This site asks a binder to solve two chemical problems at once. One part of the target, the terminase small subunit from a Rhodospirillaceae bacterium, is a loop rich in acidic residues. Beside it runs a helix whose surface mixes greasy side chains with charged ones of both signs. A binder must bury the greasy patches without leaving charges unpaired or facing their own kind.

The binder is a nanobody, a single antibody domain that makes contact mainly through three loops, CDR1 to CDR3. Its residues are numbered sequentially along the chain.

Target: MPTKDELTADINAMAVEITEALTLLKNDEDVELVDIEPRVRAAMEAVGDLAPDDAVEMRPLLVSLLEKMEEFSLILQDKINEINTEEDNARKEESDENN

Starting nanobody: QVQLQESGGGLVMTGGSLRLSCAVSGRTNDVLAMAWFRQAPGKEREFVSGMYTLFDVIYSADSVKDRFTISRDKTKNTVYLQMNSLKPEDTAVYYCAAGPRISAYSYREPDGYDYWGQGTQVTVSS

In silico complex, binder last:
């Protein structure tokens, strides 16, 4: 069972990884995130297993991590939607030319 | 190393439905992106639908987004493509693809994915 200090280090490391991933995503670069989903799930479970006072102390760190992950998801979705729209418009213009 | 095995293809009438499955094995922790592509005779492989396993972010080509739904079963390491209201133009070999990258600009490109299945034939007749 990880200690509070080990959990803090793990959560902070993941936060750094997501922050770097957000920067890459905003710059239209490829993103690789190694095992991030299972690591986040494991951290959430481990915080829940801590003594109550420690769990309360750790909650803001976990919330901050989850907020960064949500931001990543929303920006990714927005960029995918932009590209879908651009490709669909190009395809439609080609179809109209054949008429 | 990741291995993908498609199944569920076949012959179906216009308006019918099929569900494709893609079993994922090997180093599945390396997989962040999953997608379905298809290739009709004489055409290039084209993107159909995909998802990122992080947050289950789903994306589909506009031509199929009202009719096709991608999903996954984490406990079975299996990705599905539910195809409804099938049309003759959906006839193609359908491929499952996977990779370790999230890329908003290359998710529609075959080069965005490292691992591929052998394909399963879907034929939609009039």
């Amino acid at each position: 069972m990880p200690t509070k200090d080990e959990l803090t280090a793990d959560i902070n490391a993941m936060a750094v990884e997501i922050t770097e991933a957000l920067t890459l995503l905003k710059n239209d670069e490829d993103v690789e995130l190694v095992d991030i989903e299972p690591r986040v799930r494991a951290a959430m479970e481990a915080v829940g297993d801590l003594a109550p006072d420690d769990a309360v102390e750790m909650r803001p760190l976990l919330v901050s991590l989850l907020e960064k992950m949500e931001e990543f998801s929303l920006i990714l979705q927005d960029k995918i939607n932009e590209i879908n729209t651009e490709e669909d418009n190009a395809r439609k213009e080609e179809s109209d030319e054949n008429n | 190393q990741v291995q993908l095995q498609e199944s569920g293809g076949g012959l179906v009438m216009t308006g019918g439905s099929l569900r494709l499955s893609c079993a994922v094995s090997g180093r599945t922790n390396d997989v962040l992106a999953m997608a379905w592509f298809r290739q009709a005779p004489g055409k290039e492989r084209e993107f159909v639908s995909g998802m990122y396993t992080l947050f289950d972010v789903i994306y589909s080509a506009d031509s199929v987004k009202d009719r096709f739904t991608i999903s996954r079963d984490k406990t079975k390491n299996t990705v599905y493509l539910q195809m409804n209201s099938l049309k003759p133009e959906d006839t193609a070999v359908y491929y499952c693809a996977a990779g370790p990258r999230i890329s908003a600009y290359s998710y529609r490109e075959p080069d965005g994915y490292d691992y591929w299945g052998q394909g399963t034939q879907v034929t939609v007749s009039s």

On the target, the acidic loop spans D30 to D35, and the helix presents M69, F72, L76, I80 and I83 alongside K79, E87 and R91. Every structure and outcome below is computed rather than measured, so experiments might tell a different story.

Each round changes the incumbent, the best design so far. Only a variant predicted to be better replaces it.

### Round 1: A104→Y

What happens when the small A104 in the nanobody's CDR3 becomes a large aromatic tyrosine?

Prediction: the variant is a poorer predicted binder, and the starting design remains the incumbent. Neither version is placed reliably against the target, so the contacts cannot explain the result.

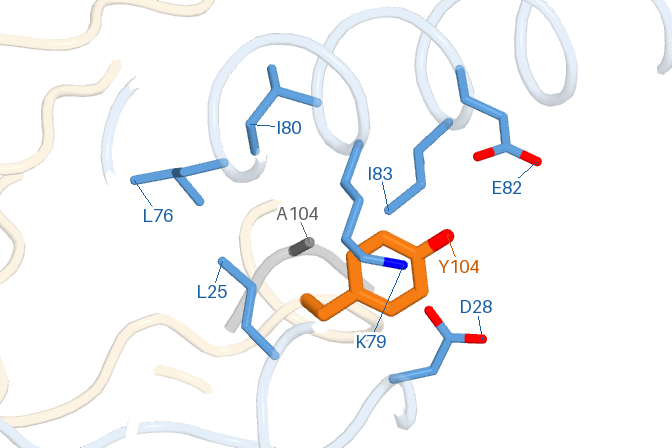
A104→Y near target residues L76, K79, I80 and I83, with the old side chain gray, the new one orange and the target blue. Only one of the repeated predictions is pictured each time, with dashes for its possible hydrogen bonds; only those that persist from model to model count as bonds in the text.

### Round 2: L32→N

How does CDR1 respond when greasy L32 gives way to polar asparagine?

Prediction: this substitution is advantageous, and the new design becomes the incumbent. L32 had no dependable contacts to read, whereas N32 lightly touches the target's E32 and L33. A polar side chain probably suits this acidic loop better than a greasy one.

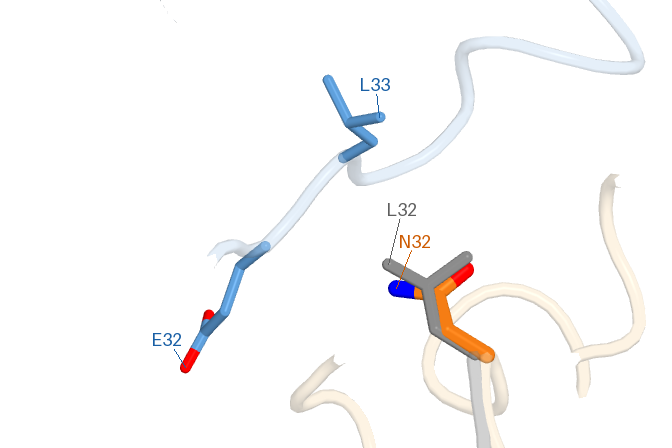
L32→N beside target residues E32 and L33.

### Round 3: Y52→H + V57→E + S103→T + A104→Y

Can two CDR2 and two CDR3 positions change together?

Prediction: the combination is computed to be unfavorable, so the incumbent stays. It had Y52 against the target's L76 and I80, V57 against Q77, A104 against K79 and I80, and S103 hydrogen-bonded to D30. None of these contacts can be placed reliably in the variant. Tyrosine's bulk at 104 may be one cause, but the four effects are not separated.

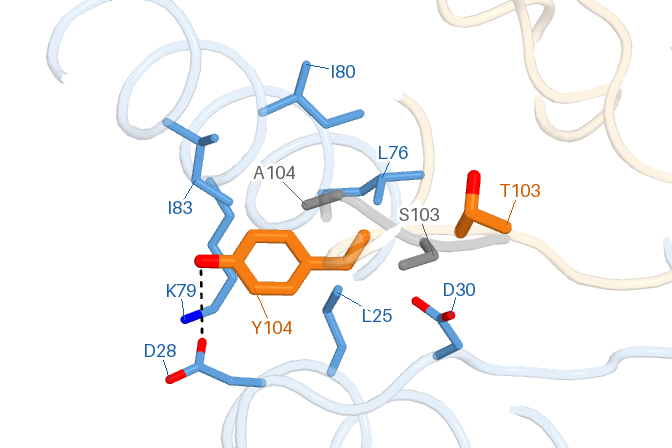
S103→T and A104→Y near target residues D30, K79, I80 and I83.

### Round 4: Y52→E + R101→K + A104→E + Y107→R

What if CDR2 gains an acid at 52 while CDR3 takes a lysine, an acid and an arginine?

Prediction: this is a far poorer predicted binder, and the incumbent is kept. In that design, Y52, A104 and Y107 all meet the target's I80, Y107 also hydrogen-bonds to N84, and R101 rests on E32. The variant has no dependable interface. Placing acids at 52 and 104, next to greasy I80, is a plausible cost, though the blame cannot be assigned.

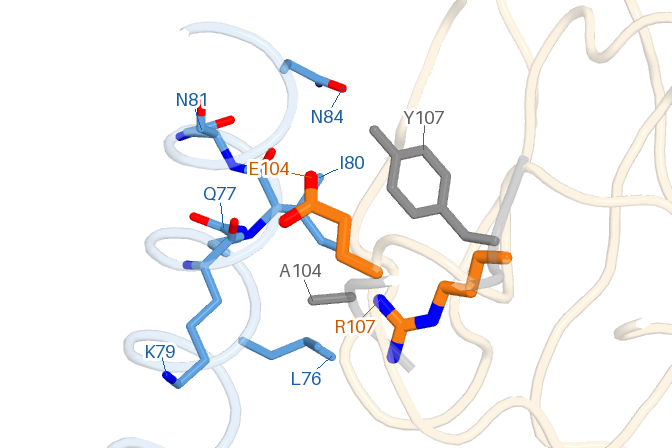
A104→E and Y107→R, laid onto the earlier design's pose, near target residues K79, I80 and N84.

### Round 5: Y105→F

Does CDR3 notice the loss of a single hydroxyl group?

Prediction: yes, the variant is expected to be a weaker binder, and the incumbent stands. Y105 hydrogen-bonds to the target's D28 and lies against D28 and I83, while F105 has no reliable contacts. Phenylalanine offers acidic D28 no polar partner, which may be the reason.

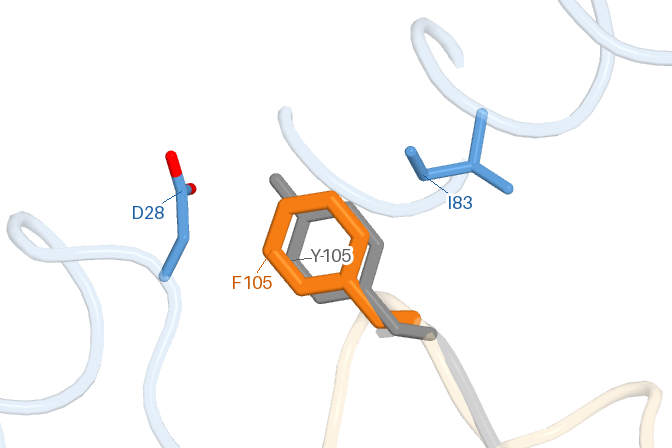
Y105→F near target residues D28 and I83.

### Round 6: P100→K

What does a positive charge do in place of CDR3's rigid proline?

Prediction: it is computed to be favorable, and K100 joins the incumbent. P100 rested on the target's E32; K100 only grazes V31 and E32, but neighboring R101 now forms a salt bridge with D30. Added positive charge probably suits this acidic loop.

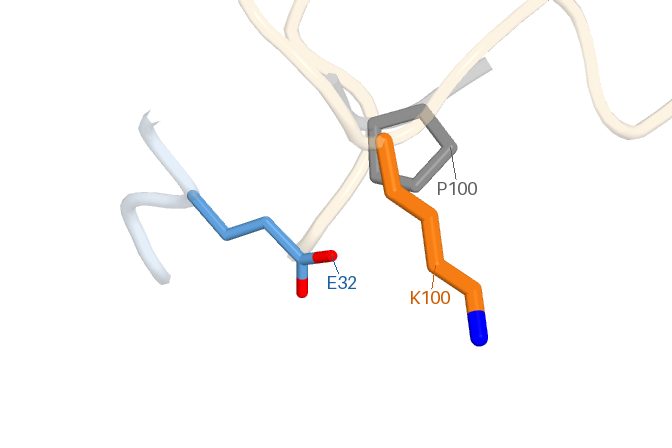
P100→K beside target residue E32.

### Round 7: N29→S + Y105→K

Can CDR1 take a smaller residue while CDR3 trades an aromatic ring for a lysine?

Prediction: the pair is tolerated, with no clear change, so the incumbent is retained. S29 keeps the backbone hydrogen bond to the target's D35 but loses N29's side-chain packing. K105 gives up Y105's hydrogen bond to D28 and makes only light contact with D28 and I83, and A104 loses touch with I80. Lysine's charge near D28 may offset some of these losses.

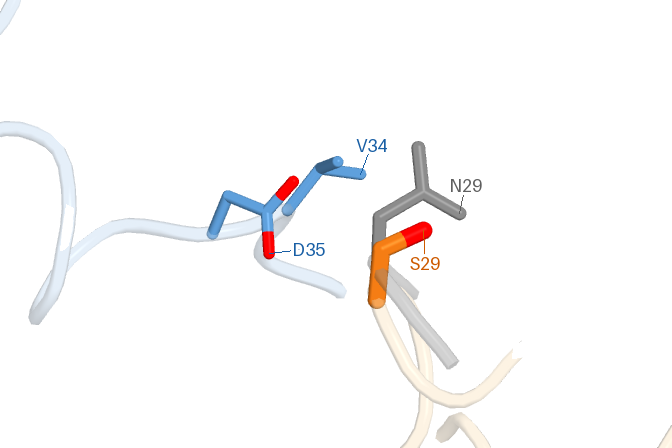
N29→S near target residues V34 and D35.

### Round 8: F55→Y + R101→N

What follows when F55 in CDR2 gains a hydroxyl and R101 in CDR3 loses its charge?

Prediction: the pair is strongly damaging, and the incumbent holds. F55 had nestled against the target's M69 and S73, while R101 contacted D30 and E32 and formed a salt bridge with D30. Neither new residue is placed dependably. Losing the positive charge at 101 is a likely contributor, but the two substitutions are not tested apart.

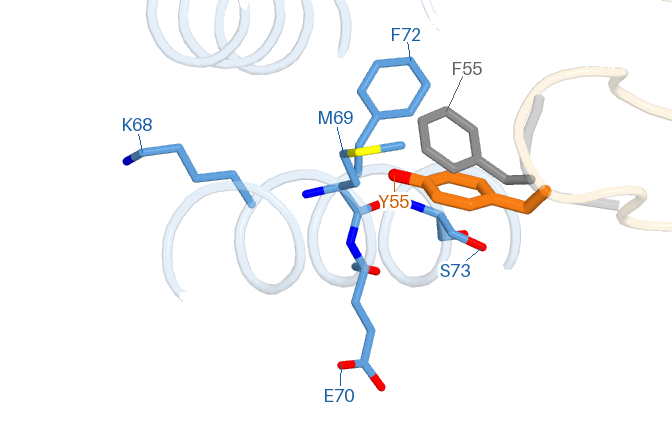
F55→Y, laid onto the earlier design's pose, near target residues M69, F72 and S73.

### Round 9: A104→G + R108→V

How much do a methyl group and a positive charge matter in CDR3?

Prediction: together, a great deal; the variant is a far poorer predicted binder and is dropped. A104 had touched the target's K79 and I80, and R108 had hydrogen-bonded to N84 and paired with E87. No reliable contacts replace them. Valine cannot pair with acidic E87, which may account for part of the loss.

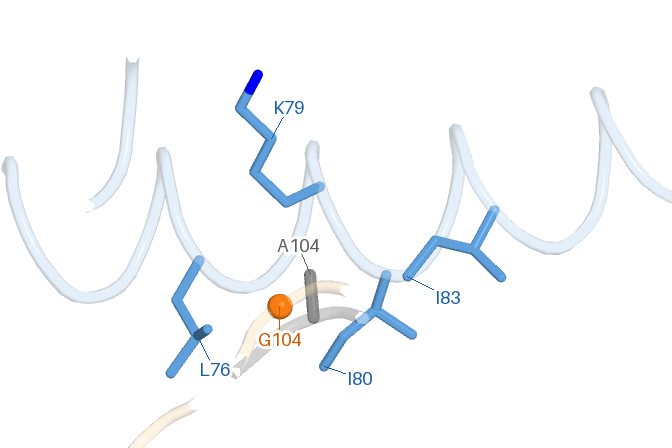
A104→G near target residues L76, K79, I80 and I83.

### Round 10: N29→S + A104→V + Y105→K + Y107→R

What if round 7's pair returns with a larger greasy residue at 104 and an arginine at 107?

Prediction: the set is expected to give a stronger binder, and all four substitutions enter the incumbent. V104 keeps A104's contacts with the target's K79 and I80 and adds I83. R107 gives up Y107's contact with I80, keeps the hydrogen bond to N84 and gains a salt bridge with E87. S29 and K105 behave as before. Elsewhere, D62 pairs with R91 and L54 leaves M69. Since round 7's pair alone changed little, the gain probably involves V104, R107 or both.

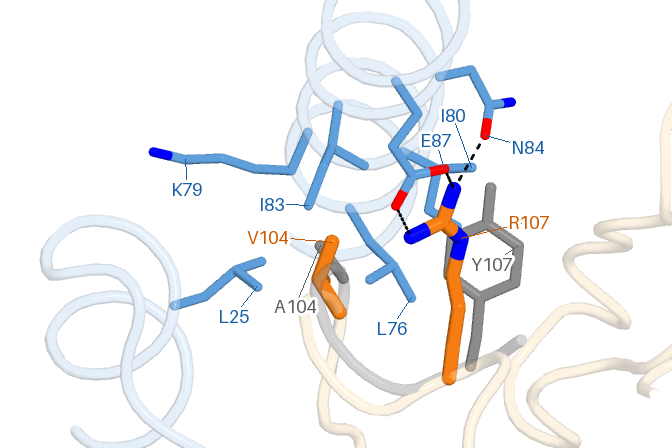
A104→V and Y107→R near target residues K79, I80, I83, N84 and E87.

### Round 11: N32→Q + I102→N

Will CDR1 accept a longer amide while CDR3 swaps a greasy residue for a polar one?

Prediction: no, the pair is computed to be highly unfavorable, and the incumbent remains. N32's side chain had hydrogen-bonded to the backbone of the target's L33. I102 had bonded to V31 backbone to backbone while burying its side chain against V31, F72 and L76. Neither set of contacts persists reliably. Polar N102 is probably a poor match for that greasy pocket, though N32→Q may also contribute.

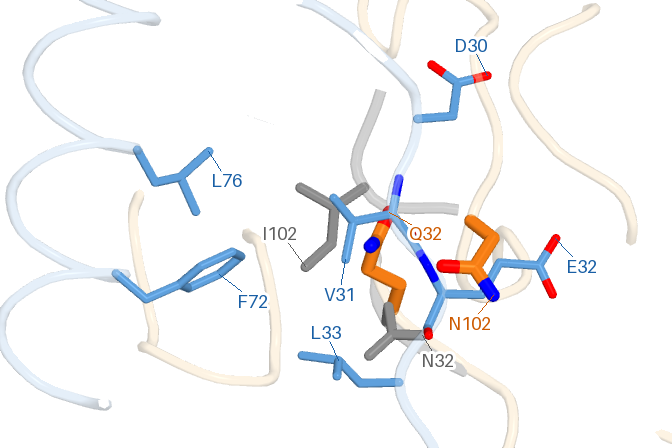
N32→Q and I102→N, laid onto the earlier design's pose, near target residues V31, L33, F72 and L76.

### Round 12: S29→T + R108→E

What if S29 grows by a methyl group and R108 reverses its charge?

Prediction: the pair is tolerated, leaving the outcome about level and the incumbent unchanged. T29 keeps the backbone bond to the target's D35 and adds side-chain contact there. E108 loses R108's hydrogen bond to N84 and salt bridge with E87, and now faces E87 with like charge. It also removes a positive charge from near R91, which may soften the cost.

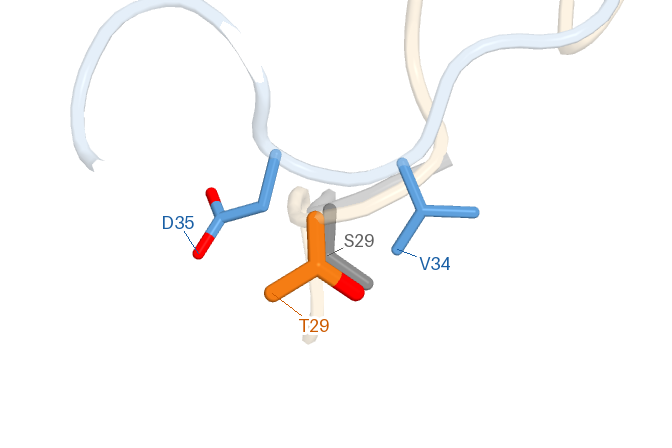
S29→T near target residues V34 and D35.

### Round 13: F55→L + I102→Y + S103→Q + R108→K

Can four contact positions each take a residue of roughly similar character?

Prediction: the set is a far poorer predicted binder, so the incumbent stays. F55 had met the target's M69 and S73, I102 had filled the V31, F72 and L76 pocket, S103 had bonded to D30, and R108 had paired with E87. The variant's contacts are too uncertain to read. Tyrosine may be too large for the space I102 fills, but four changes share the result.

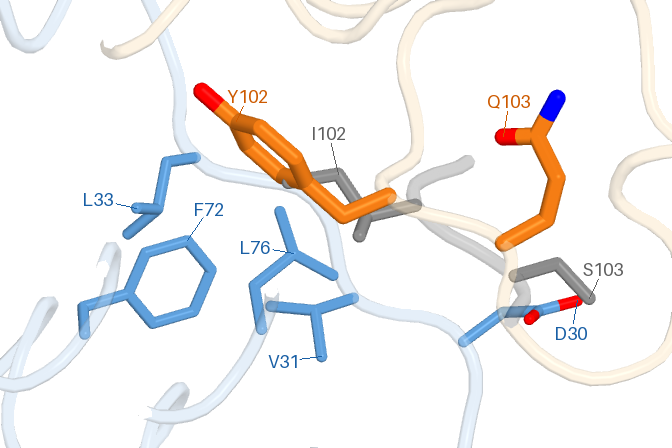
I102→Y and S103→Q near target residues D30, V31, F72 and L76.

### Round 14: N32→D + R107→N

What happens when CDR1 gains a negative charge and CDR3 loses a positive one?

Prediction: the pair is severely damaging and is not kept. N32 had bonded to the backbone of the target's L33, and R107 had engaged N84 and E87. Neither replacement has dependable contacts. Both changes make the binder more negative opposite acidic target residues, a plausible but unseparated cause.

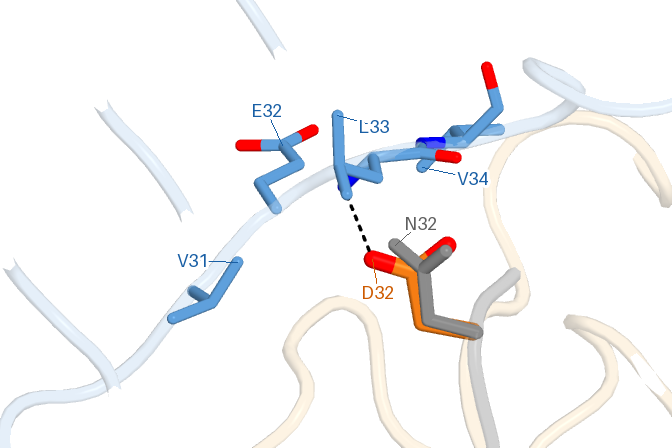
N32→D near target residues V31, E32, L33 and V34.

### Round 15: R107→K

Is any positive side chain enough at 107?

Prediction: apparently not; the lysine variant is expected to be a weaker binder, and R107 stays. K107 retains the hydrogen bond to the target's N84 but not the salt bridge with E87. Elsewhere, K105 gains contact with D28 and Y59 loses I80. The missing charge pair is the likeliest reason.

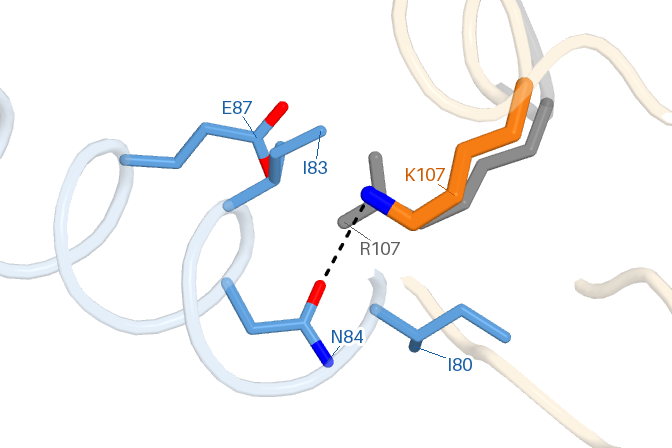
R107→K near target residues I80, I83, N84 and E87.

### Round 16: S29→D + D30→E + N32→D + Y52→F

How does a more acidic CDR1 fare alongside a phenylalanine in CDR2?

Prediction: it fares far worse, as a much poorer predicted binder, and the incumbent is unchanged. D29 loses the backbone bond and faces the target's D35 with like charge. D32 still bonds to the backbone of L33, F52 still covers L76 and I80, and E30 brushes V34 instead of L33. L54 gains I36 and K105 gains D28, but R72 loses its salt bridge with E37. Extra negative charge beside an acidic loop is the likeliest problem.

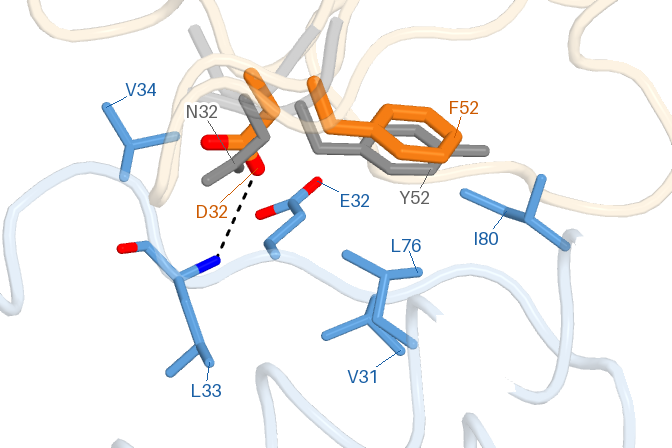
N32→D and Y52→F near target residues E32, L33, L76 and I80.

### Round 17: D56→G + V57→I

What do a lost charge and a slightly larger greasy side chain do in CDR2?

Prediction: the pair is advantageous, and both substitutions join the incumbent. Position 56 has no steady target contact before or after, and I57 meets the target's L76 just as V57 did. L54 trades F72 for E37, and Y59 loses I80. Isoleucine's extra greasy surface may help, but these contacts do not clearly explain the gain.

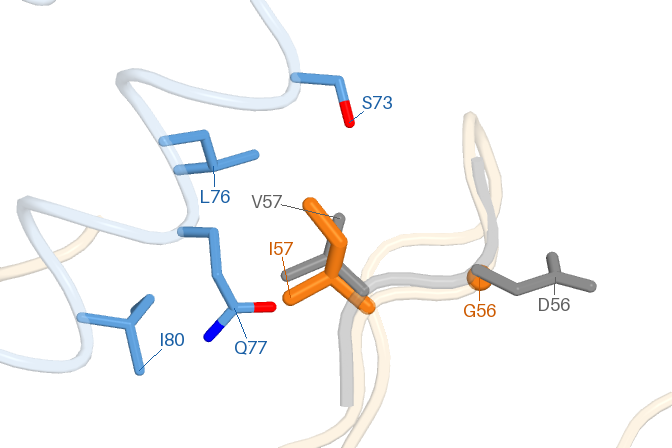
D56→G and V57→I near target residues S73, L76, Q77 and I80.

### Round 18: Y52→M + I102→P + R107→D + R108→K

What if CDR2 loses a ring while CDR3 takes a proline, an acid and a lysine?

Prediction: the combination is computed to be extremely unfavorable, and the incumbent survives. Y52 had covered the target's L76 and I80, I102 had filled its greasy pocket, and both arginines had paired with E87. The variant offers no reliable contacts. D107 would set like charge against E87, one probable cause among four changes.

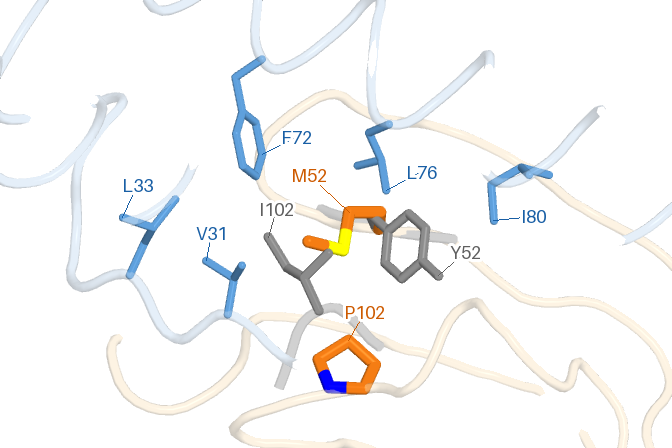
Y52→M and I102→P, laid onto the earlier design's pose, near target residues V31, F72, L76 and I80.

### Round 19: D30→S

Does removing CDR1's negative charge at position 30 matter?

Prediction: hardly; the substitution is tolerated with no clear change, so D30 stays. Both D30 and S30 only brush the target's L33, and so slight a contact probably leaves little to gain or lose.

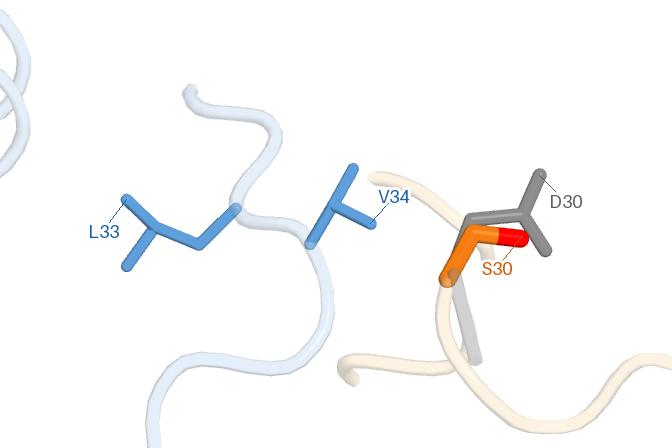
D30→S near target residues L33 and V34.

### What this target wants from a binder

The best design is the incumbent from round 17, a far better predicted binder than the starting nanobody, although its modelled interface is only moderately certain.

Final nanobody: QVQLQESGGGLVMTGGSLRLSCAVSGRTSDVNAMAWFRQAPGKEREFVSGMYTLFGIIYSADSVKDRFTISRDKTKNTVYLQMNSLKPEDTAVYYCAAGKRISVKSRREPDGYDYWGQGTQVTVSS

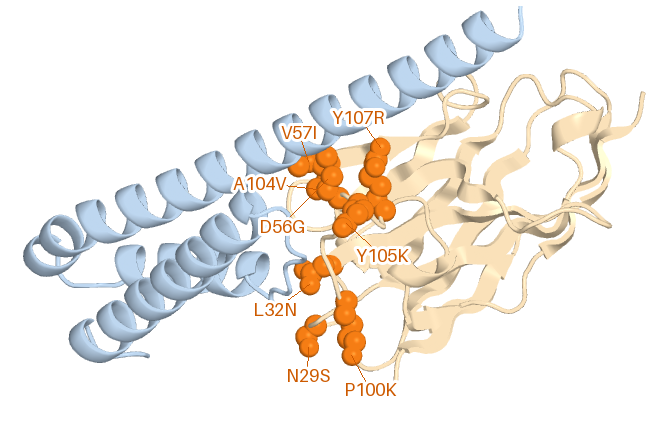
The whole final complex, with the target pale blue, the binder pale orange and the side chains that differ from the start as orange spheres.

The predictions favor positive charge facing the target's acidic loop. K100 helps on its own, and R101 pairs with D30, though replacements at 101 were tested only in groups. CDR1 does best with N32, whose side chain bonds to the backbone of L33, and with a small residue at 29 that keeps the backbone bond to D35. Extra acids in CDR1 appear only in losing combinations.

The greasy helix surface favors matching side chains: an aromatic at 52, F55, I57 and V104. I102 fills the pocket formed by V31, F72 and L76, and asparagine, tyrosine and proline there all belong to far poorer combinations. At 104, tyrosine alone is unfavorable in the starting design, while glycine and glutamate fail only in company.

Near E87, arginine at 107 is the clearest preference, since lysine alone is predicted to be weaker. Position 108 is less certain: glutamate is tolerated alongside T29, while valine and lysine appear only in losing groups. At 105, lysine is tolerated alongside S29, but phenylalanine alone is unfavorable, so a side chain with a polar group seems the safer choice beside D28.

What to avoid, on these predictions, is acid near the acidic loop, polar or badly sized residues in the greasy pocket, and the loss of R107's pairing with E87.